Mutating a nanobody against a Roadblock/LAMTOR2 domain protein

This site mixes acidic side chains, which are costly to take out of water, with aliphatic and aromatic ones, which gain from being covered. A binder has to accommodate both on one largely helical surface. The target is a Roadblock/LAMTOR2 domain-containing protein from Actinomycetota, and the binder is a nanobody of 124 residues.

Target sequence: MYESAEKAFKEMLDISTDIDKAILYAGETVVTSNFPESLNAAMIAKGQQLAAMGDARAADMKSAPLTQLVVDAGCAGMVFFAREPKADGLAVLATGKKDSRIGLVFYDMKTCMRDAQEVEEEAEAEA

Starting nanobody: QVQLQESGGGLEQAGDSLRLSCAASGLTDKRDAIGWFRQAPGKEREFVAYIRIVSGRTYYTNSVKGRFTISRDNAKNTVYLQMNSLKPEDTAVYYCARAPNYEGLRNEEEYDYWGQGTQVTVSS

Structure prediction before any mutation:
Amino acid sequence: MYESAEKAFKEMLDISTDIDKAILYAGETVVTSNFPESLNAAMIAKGQQLAAMGDARAADMKSAPLTQLVVDAGCAGMVFFAREPKADGLAVLATGKKDSRIGLVFYDMKTCMRDAQEVEEEAEAEA
Amino acid sequence: QVQLQESGGGLEQAGDSLRLSCAASGLTDKRDAIGWFRQAPGKEREFVAYIRIVSGRTYYTNSVKGRFTISRDNAKNTVYLQMNSLKPEDTAVYYCARAPNYEGLRNEEEYDYWGQGTQVTVSS
Repeated sequence: MYESAEKAFKEMLDISTDIDKAILYAGETVVTSNFPESLNAAMIAKGQQLAAMGDARAADMKSAPLTQLVVDAGCAGMVFFAREPKADGLAVLATGKKDSRIGLVFYDMKTCMRDAQEVEEEAEAEA
Repeated sequence: QVQLQESGGGLEQAGDSLRLSCAASGLTDKRDAIGWFRQAPGKEREFVAYIRIVSGRTYYTNSVKGRFTISRDNAKNTVYLQMNSLKPEDTAVYYCARAPNYEGLRNEEEYDYWGQGTQVTVSS
């Protein structure tokens, strides 16, 4: 699990060039992050706060719980949040550039969470 | 523009090995994937394997898992399908195809560019 999740996270950062910093977590547990370690607990708390606010608004609209949210701060950039729909699933909080391609970032974050949980055979490169 | 060309097909004996090549040009998206499909006479085309180009992650249909290996040459725009322990039921025209993302890669409708196909025949 940890090795698979760390690999998926590194692949996400390599592919999704709009992402600056990100943290992959489950509940209150850090799985992996490229934030400074001292900030990880605060980032998880912010992700949980965003999820709770989104869940409340979704409930007001009689909708399913929040799975994705973006904060577009204009010139300051963007904050992305995504999570699996199950209670103890994976979540990602990420920061991105001003002109981030929002749909691609969410697609890459969703791919990361999916790959983090699965065992796959890797292709061997030929020399 | 994406272009794909398969090669390496032929006639083999059961238990032998064969390597197919897919020469792929125009793969410019980091989320590109290449899949192999095959179609036996009188049957629908079926998924065999895929590779995600940048990450190198692979997936195989159950009937070929452990016998076939999909790989990519980092120095060339070529994807390979190494087919070991060939069986008569592997006889088919093999196609390589490109998908622009990782969604539903076992489904042929997710692939937008296709090669011409190469015949593989395995005799008992």

The interfaces are predicted structures, and every change in binding is a model's estimate, not a measurement. Residues are numbered sequentially along each chain, without an antibody numbering scheme.

At the start, the nanobody reaches the target through K30 and R31 in CDR1, R52, S55 and R57 in CDR2, and N101, Y102 and E103 in CDR3. All mutations are in the nanobody, and each mutant is compared with its parent, the best design so far.

What happens when I53W, A99K and N101F are made together? I53 in CDR2 and A99 in CDR3 have no steady contact with the target, while N101 rests against target Y107.

The combination is predicted to strengthen binding, and this mutant becomes the parent. W53 and K99 make no lasting contact, but F101 touches both L104 and Y107 of the target. The pose shifts, bringing binder R57 near the like charge of target K7 and costing binder E103 its backbone hydrogen bond to target Y107. A phenyl ring plausibly suits this nonpolar patch better than an amide, though the gain cannot be assigned to any one mutation.

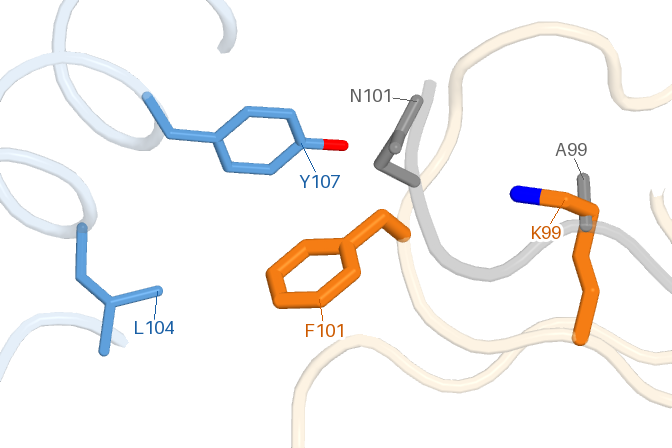
N101F and A99K are shown with target L104 and Y107, with old side chains in gray, new ones in orange and target residues in blue. Dashes in these pictures mark polar contacts in a single prediction; some don't hold up in repeat predictions, and the text doesn't count them.

How does R31V fare? In the parent, this CDR1 arginine lies against target I15, L104 and Y107 and forms a salt bridge with target D108.

The mutant is far less likely to bind, by the model, which finds no reliable placement for it. Valine is nonpolar, but it probably lacks the reach to cover the same surface, and it has no charge to offer the aspartate.

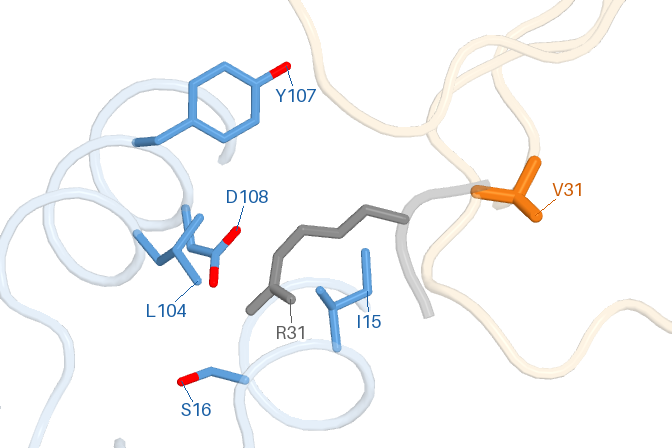
R31V is shown with target I15, L104, Y107 and D108.

What does R52P do in CDR2, where the arginine makes a salt bridge with target D115?

It is predicted to weaken binding greatly. No convincing complex emerges, so the new contacts are unknown. Proline removes the charge and also constrains the backbone, and either effect could be responsible.

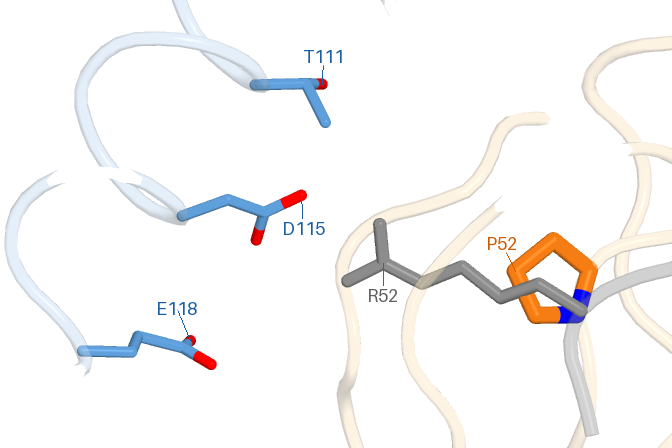
R52P appears beside target T111, D115 and E118.

What follows from F101Y, which adds a hydroxyl to the CDR3 ring that touches target L104 and Y107?

By the model, this mutant is less likely to bind. The nanobody shifts, and Y101 keeps the contact with target Y107 but loses L104. The hydroxyl may be awkward to bury beside a leucine, pushing the ring into another position.

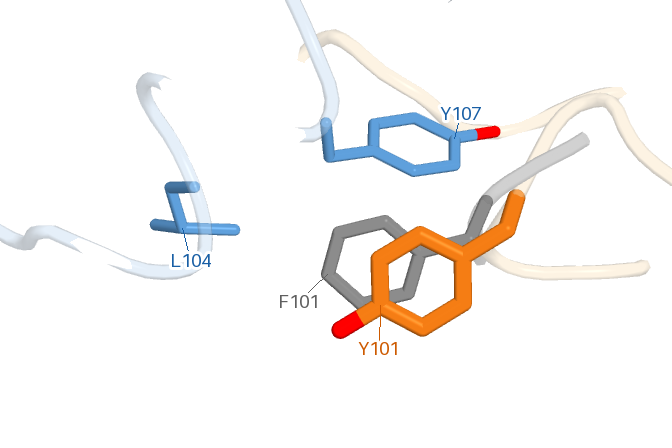
F101Y is shown with target L104 and Y107.

How do K30Y, R31I and F101I act together? K30 hydrogen-bonds to the backbone of target D14 and touches I15. R31 pairs with target D108 and lies across I15, L104 and Y107, the last two of which also meet binder F101.

Predicted binding weakens sharply, and the mutant cannot be placed with confidence. Losing R31 may be enough, given R31V, but the effects of the three mutations cannot be separated.

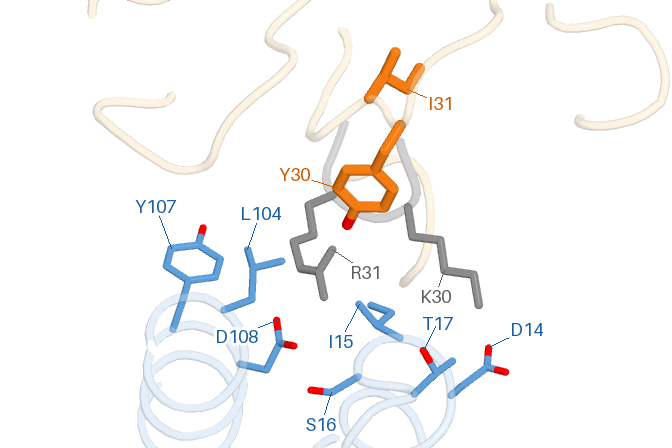
R31I and K30Y are laid onto the parent's pose, near target D14, I15, L104, Y107 and D108.

What is the effect of R52K, which puts a different positive side chain in place of the arginine paired with target D115?

The model makes this mutant much less likely to bind and gives it no dependable pose. Positive charge alone therefore seems insufficient here. Arginine reaches farther than lysine, and its flat guanidinium group can hydrogen-bond to both oxygens of a carboxylate, a geometry this position may require.

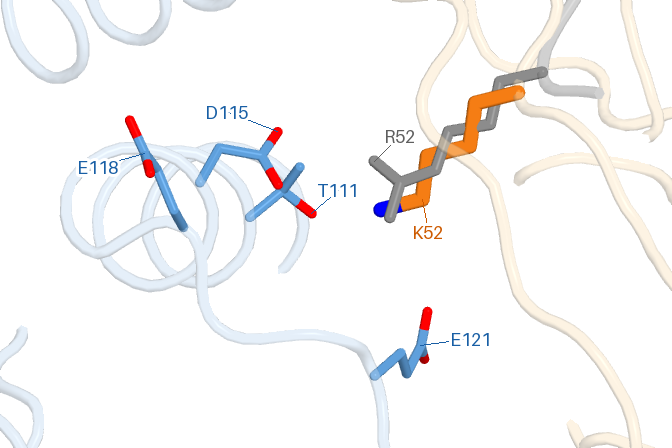
R52K is drawn with target T111, D115, E118 and E121.

How does R57I compare with the parent? This CDR2 arginine lies against target E11 and D115 and forms salt bridges with both, while sitting close to the positive target K7.

The mutation is predicted to weaken binding by a wide margin. In the shifted pose, I57 only grazes target D115. Any relief from repulsion by the lysine is apparently outweighed by the loss of the salt bridges.

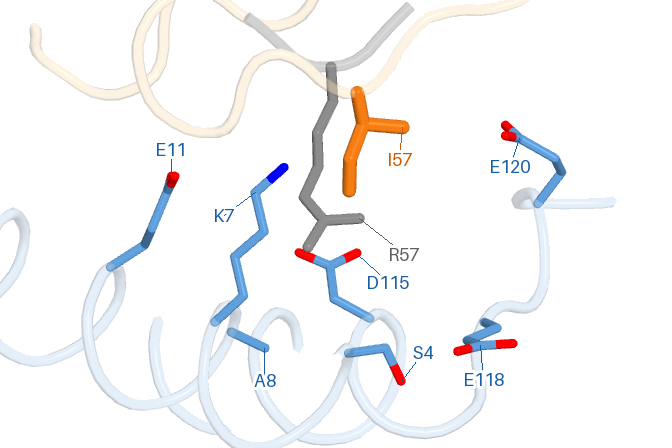
R57I is shown among target residues including K7, E11 and D115.

What comes of S55R, at a CDR2 serine that rests against target E11?

The mutant is less likely to bind, by the model. R55 touches target E11 and I15 and forms a salt bridge with D115, and the pose moves. The added contacts do not explain the decline. One possibility is that R55 competes for an aspartate that binder R52 and R57 already engage in the parent.

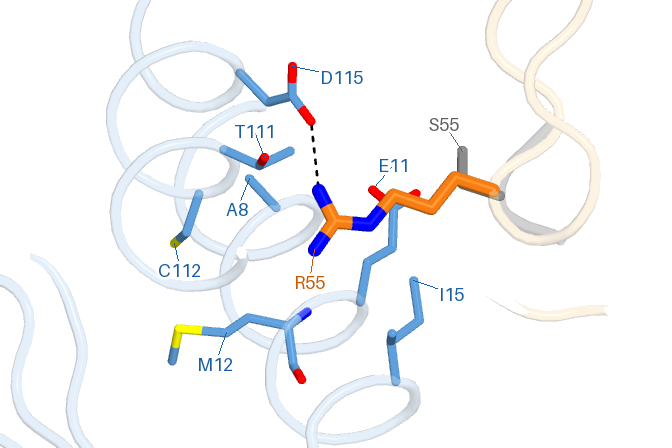
S55R is shown with target residues including E11, I15 and D115.

And what if S55K puts a lysine in place of that serine next to target E11?

This too is predicted to weaken binding. K55 contacts target E11, D14 and I15, with a salt bridge to D14, and again the nanobody moves. Since the two long side chains find different acidic partners and both lose ground, the cost may lie in disturbing the fit that serine allows.

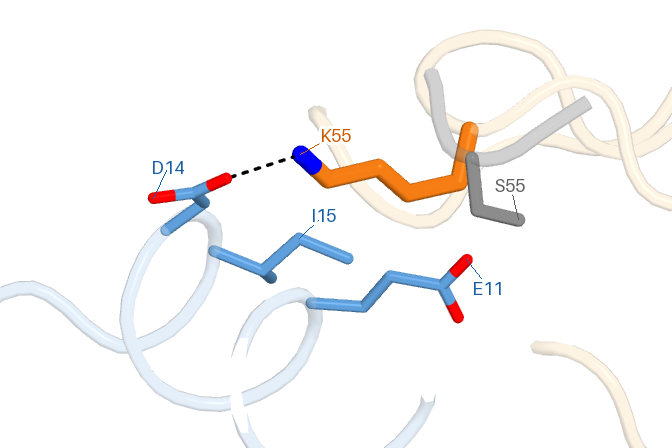
S55K appears with target E11, D14 and I15.

What does R52N do, exchanging the arginine that pairs with target D115 for a neutral amide?

A large loss of binding is predicted, with no trustworthy arrangement of the complex. Asparagine can donate hydrogen bonds, but it is short and uncharged. Together with proline and lysine, it suggests a need for arginine's particular reach and head group.

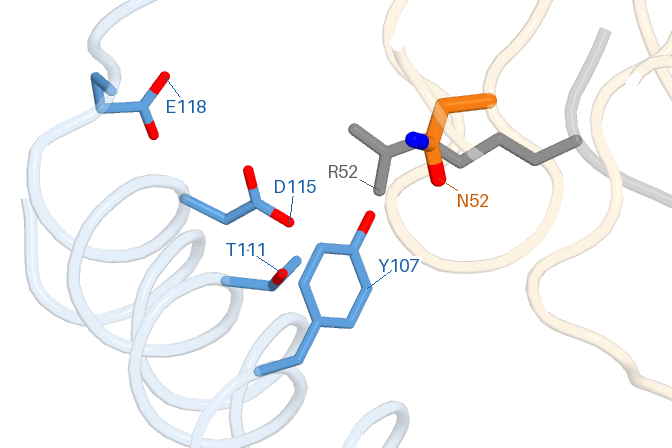
R52N is drawn beside target Y107, T111, D115 and E118.

How does Y59N fare, given that this CDR2 tyrosine lies against target E122?

The mutant is more likely to bind, by the model, and becomes the new parent. N59 has no steady contact with the target, so the contacts do not account for the gain. Perhaps a bulky ring against the target's glutamate-rich C-terminal stretch costs more than it contributes.

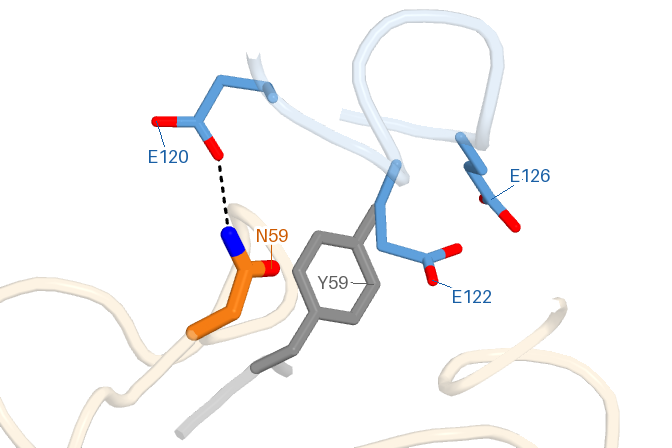
Y59N is shown with target E120, E122 and E126.

What results from combining K30S, R52Y and E103D? In the parent, K30 meets target I15 and the backbone of D14, R52 pairs with target D115, and E103 leans on target Y107.

The set is predicted to weaken binding severely, and the model settles on no clear pose. The earlier replacements of R52 make R52Y a plausible cause, which leaves the individual effects of K30S and E103D unknown.

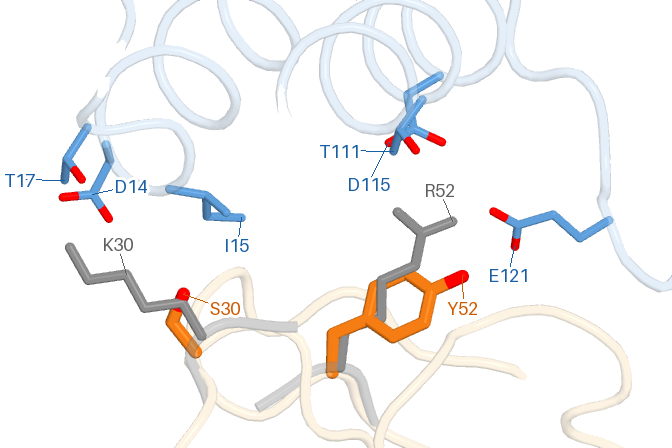
R52Y and K30S are laid onto the parent's pose, near target D14, I15, T111 and D115.

Where does S55N lead, with a neutral amide replacing the serine that touches target E11?

This mutant is much less likely to bind, by the model. N55 still meets target E11, but the pose changes: binder K30 loses its hydrogen bond to the backbone of target D14, and binder E103 parts from target Y107. All three larger side chains move the nanobody, which suggests that position 55 has little room to spare.

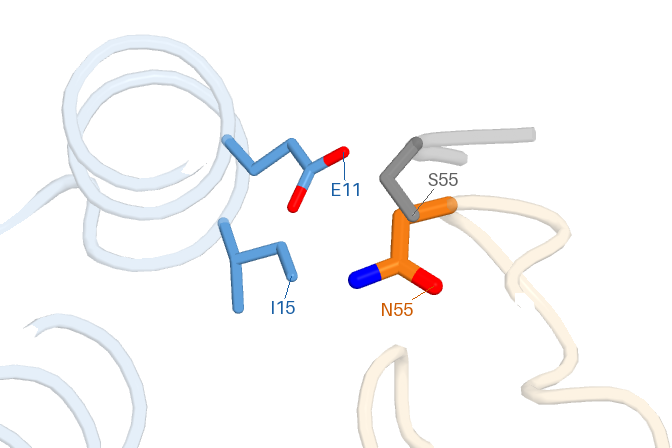
S55N is shown with target E11 and I15.

What happens with N107Q, which lengthens a binder CDR3 residue that has no steady contact with the target?

Predicted binding is essentially unchanged, and the parent is kept. The pose shifts, but Q107 also stays out of regular contact. Exchanging one amide for another away from the interface probably alters little that matters.

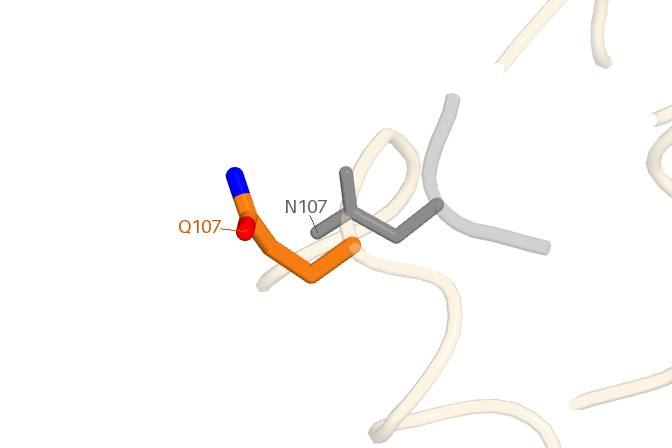
N107Q is shown with no target residue close enough to be drawn.

How do D32V, V54G and Y102R behave together? D32 in CDR1 has no stable target contact, and V54 in CDR2 touches target I15. Y102 in CDR3 sits against target Y107 and T111 and makes a backbone hydrogen bond to that tyrosine.

By the model, the mutant is far less likely to bind, and its position on the target is uncertain. Glycine removes a nonpolar side chain, arginine replaces an aromatic ring with a charge, and valine could reshape CDR1. Any of these might contribute.

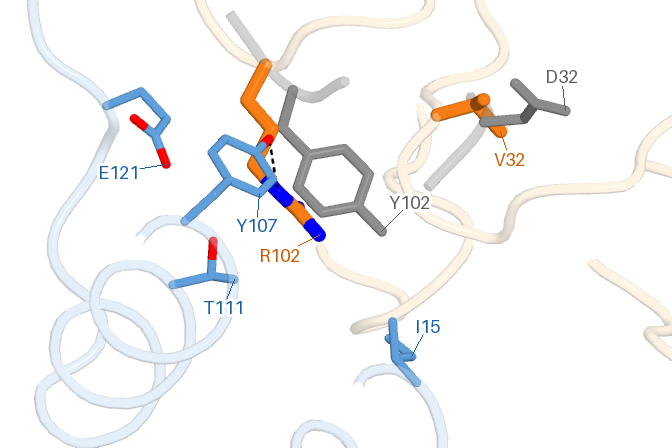
Y102R and D32V appear with target I15, Y107, T111 and E121.

What does F101V do, putting a branched aliphatic side chain where the ring meets target L104 and Y107?

It is predicted to weaken binding greatly. V101 keeps target Y107 but loses L104. As the pose shifts, binder Y102 stops lying against target Y107, and binder K65 comes to touch target A125. Both valine and tyrosine give up the leucine, so covering it may be what makes phenylalanine suit this position.

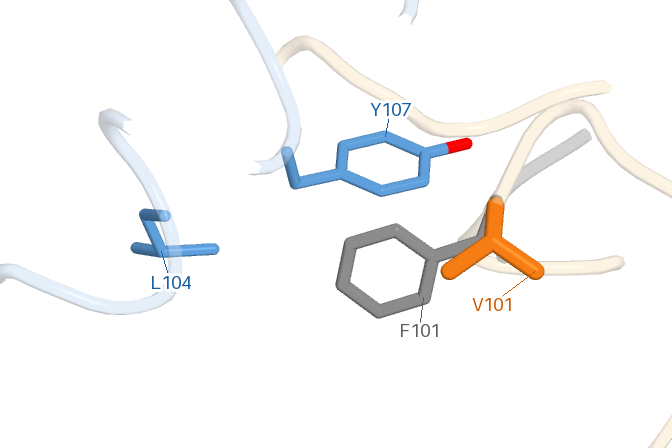
F101V is drawn with target L104 and Y107.

How do R52S, F101Y and L105I fare together? R52 pairs with target D115, F101 covers target L104 and Y107, and binder L105 in CDR3 makes no lasting target contact.

The mutant is far less likely to bind, by the model, and has no reliable pose. The loss of R52 is a likely cause, and F101Y is unfavorable on its own, but the contribution of L105I is unknown.

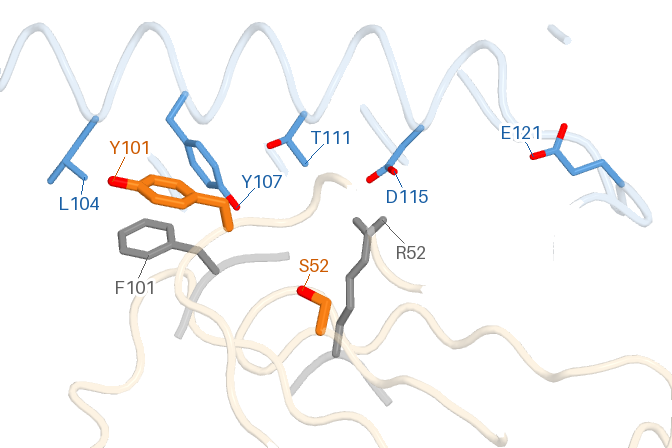
F101Y and R52S are shown with target L104, Y107, T111, D115 and E121.

The best design overall carries I53W, Y59N, A99K and N101F. By the model, it is far more likely to bind than the starting nanobody, and its interface is predicted with moderate confidence.

Final nanobody: QVQLQESGGGLEQAGDSLRLSCAASGLTDKRDAIGWFRQAPGKEREFVAYIRWVSGRTNYTNSVKGRFTISRDNAKNTVYLQMNSLKPEDTAVYYCARKPFYEGLRNEEEYDYWGQGTQVTVSS

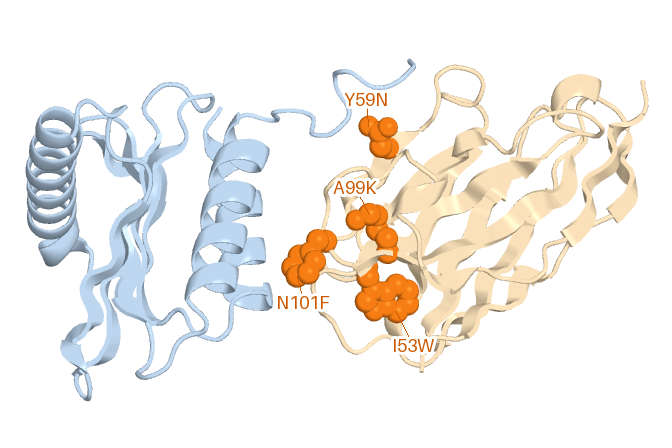
The whole final complex is shown with the target in pale blue, the nanobody in pale orange and the side chains that differ from the start as orange spheres.

For this target, the predictions favor arginines facing the acidic residues: binder R31 at target D108, where it also covers I15, L104 and Y107, binder R52 at target D115, and binder R57 at target E11 and D115. They favor phenylalanine at 101, spanning target L104 and Y107, a small serine at 55, and asparagine over tyrosine at 59. Binder K30, V54, Y102 and E103 complete the interface, though no single mutation tests their needs. The changes the predictions argue against are replacing any of the three arginines, even with lysine at 52, shrinking the side chain at 101 or adding a hydroxyl to it, and enlarging position 55, even when that adds a salt bridge.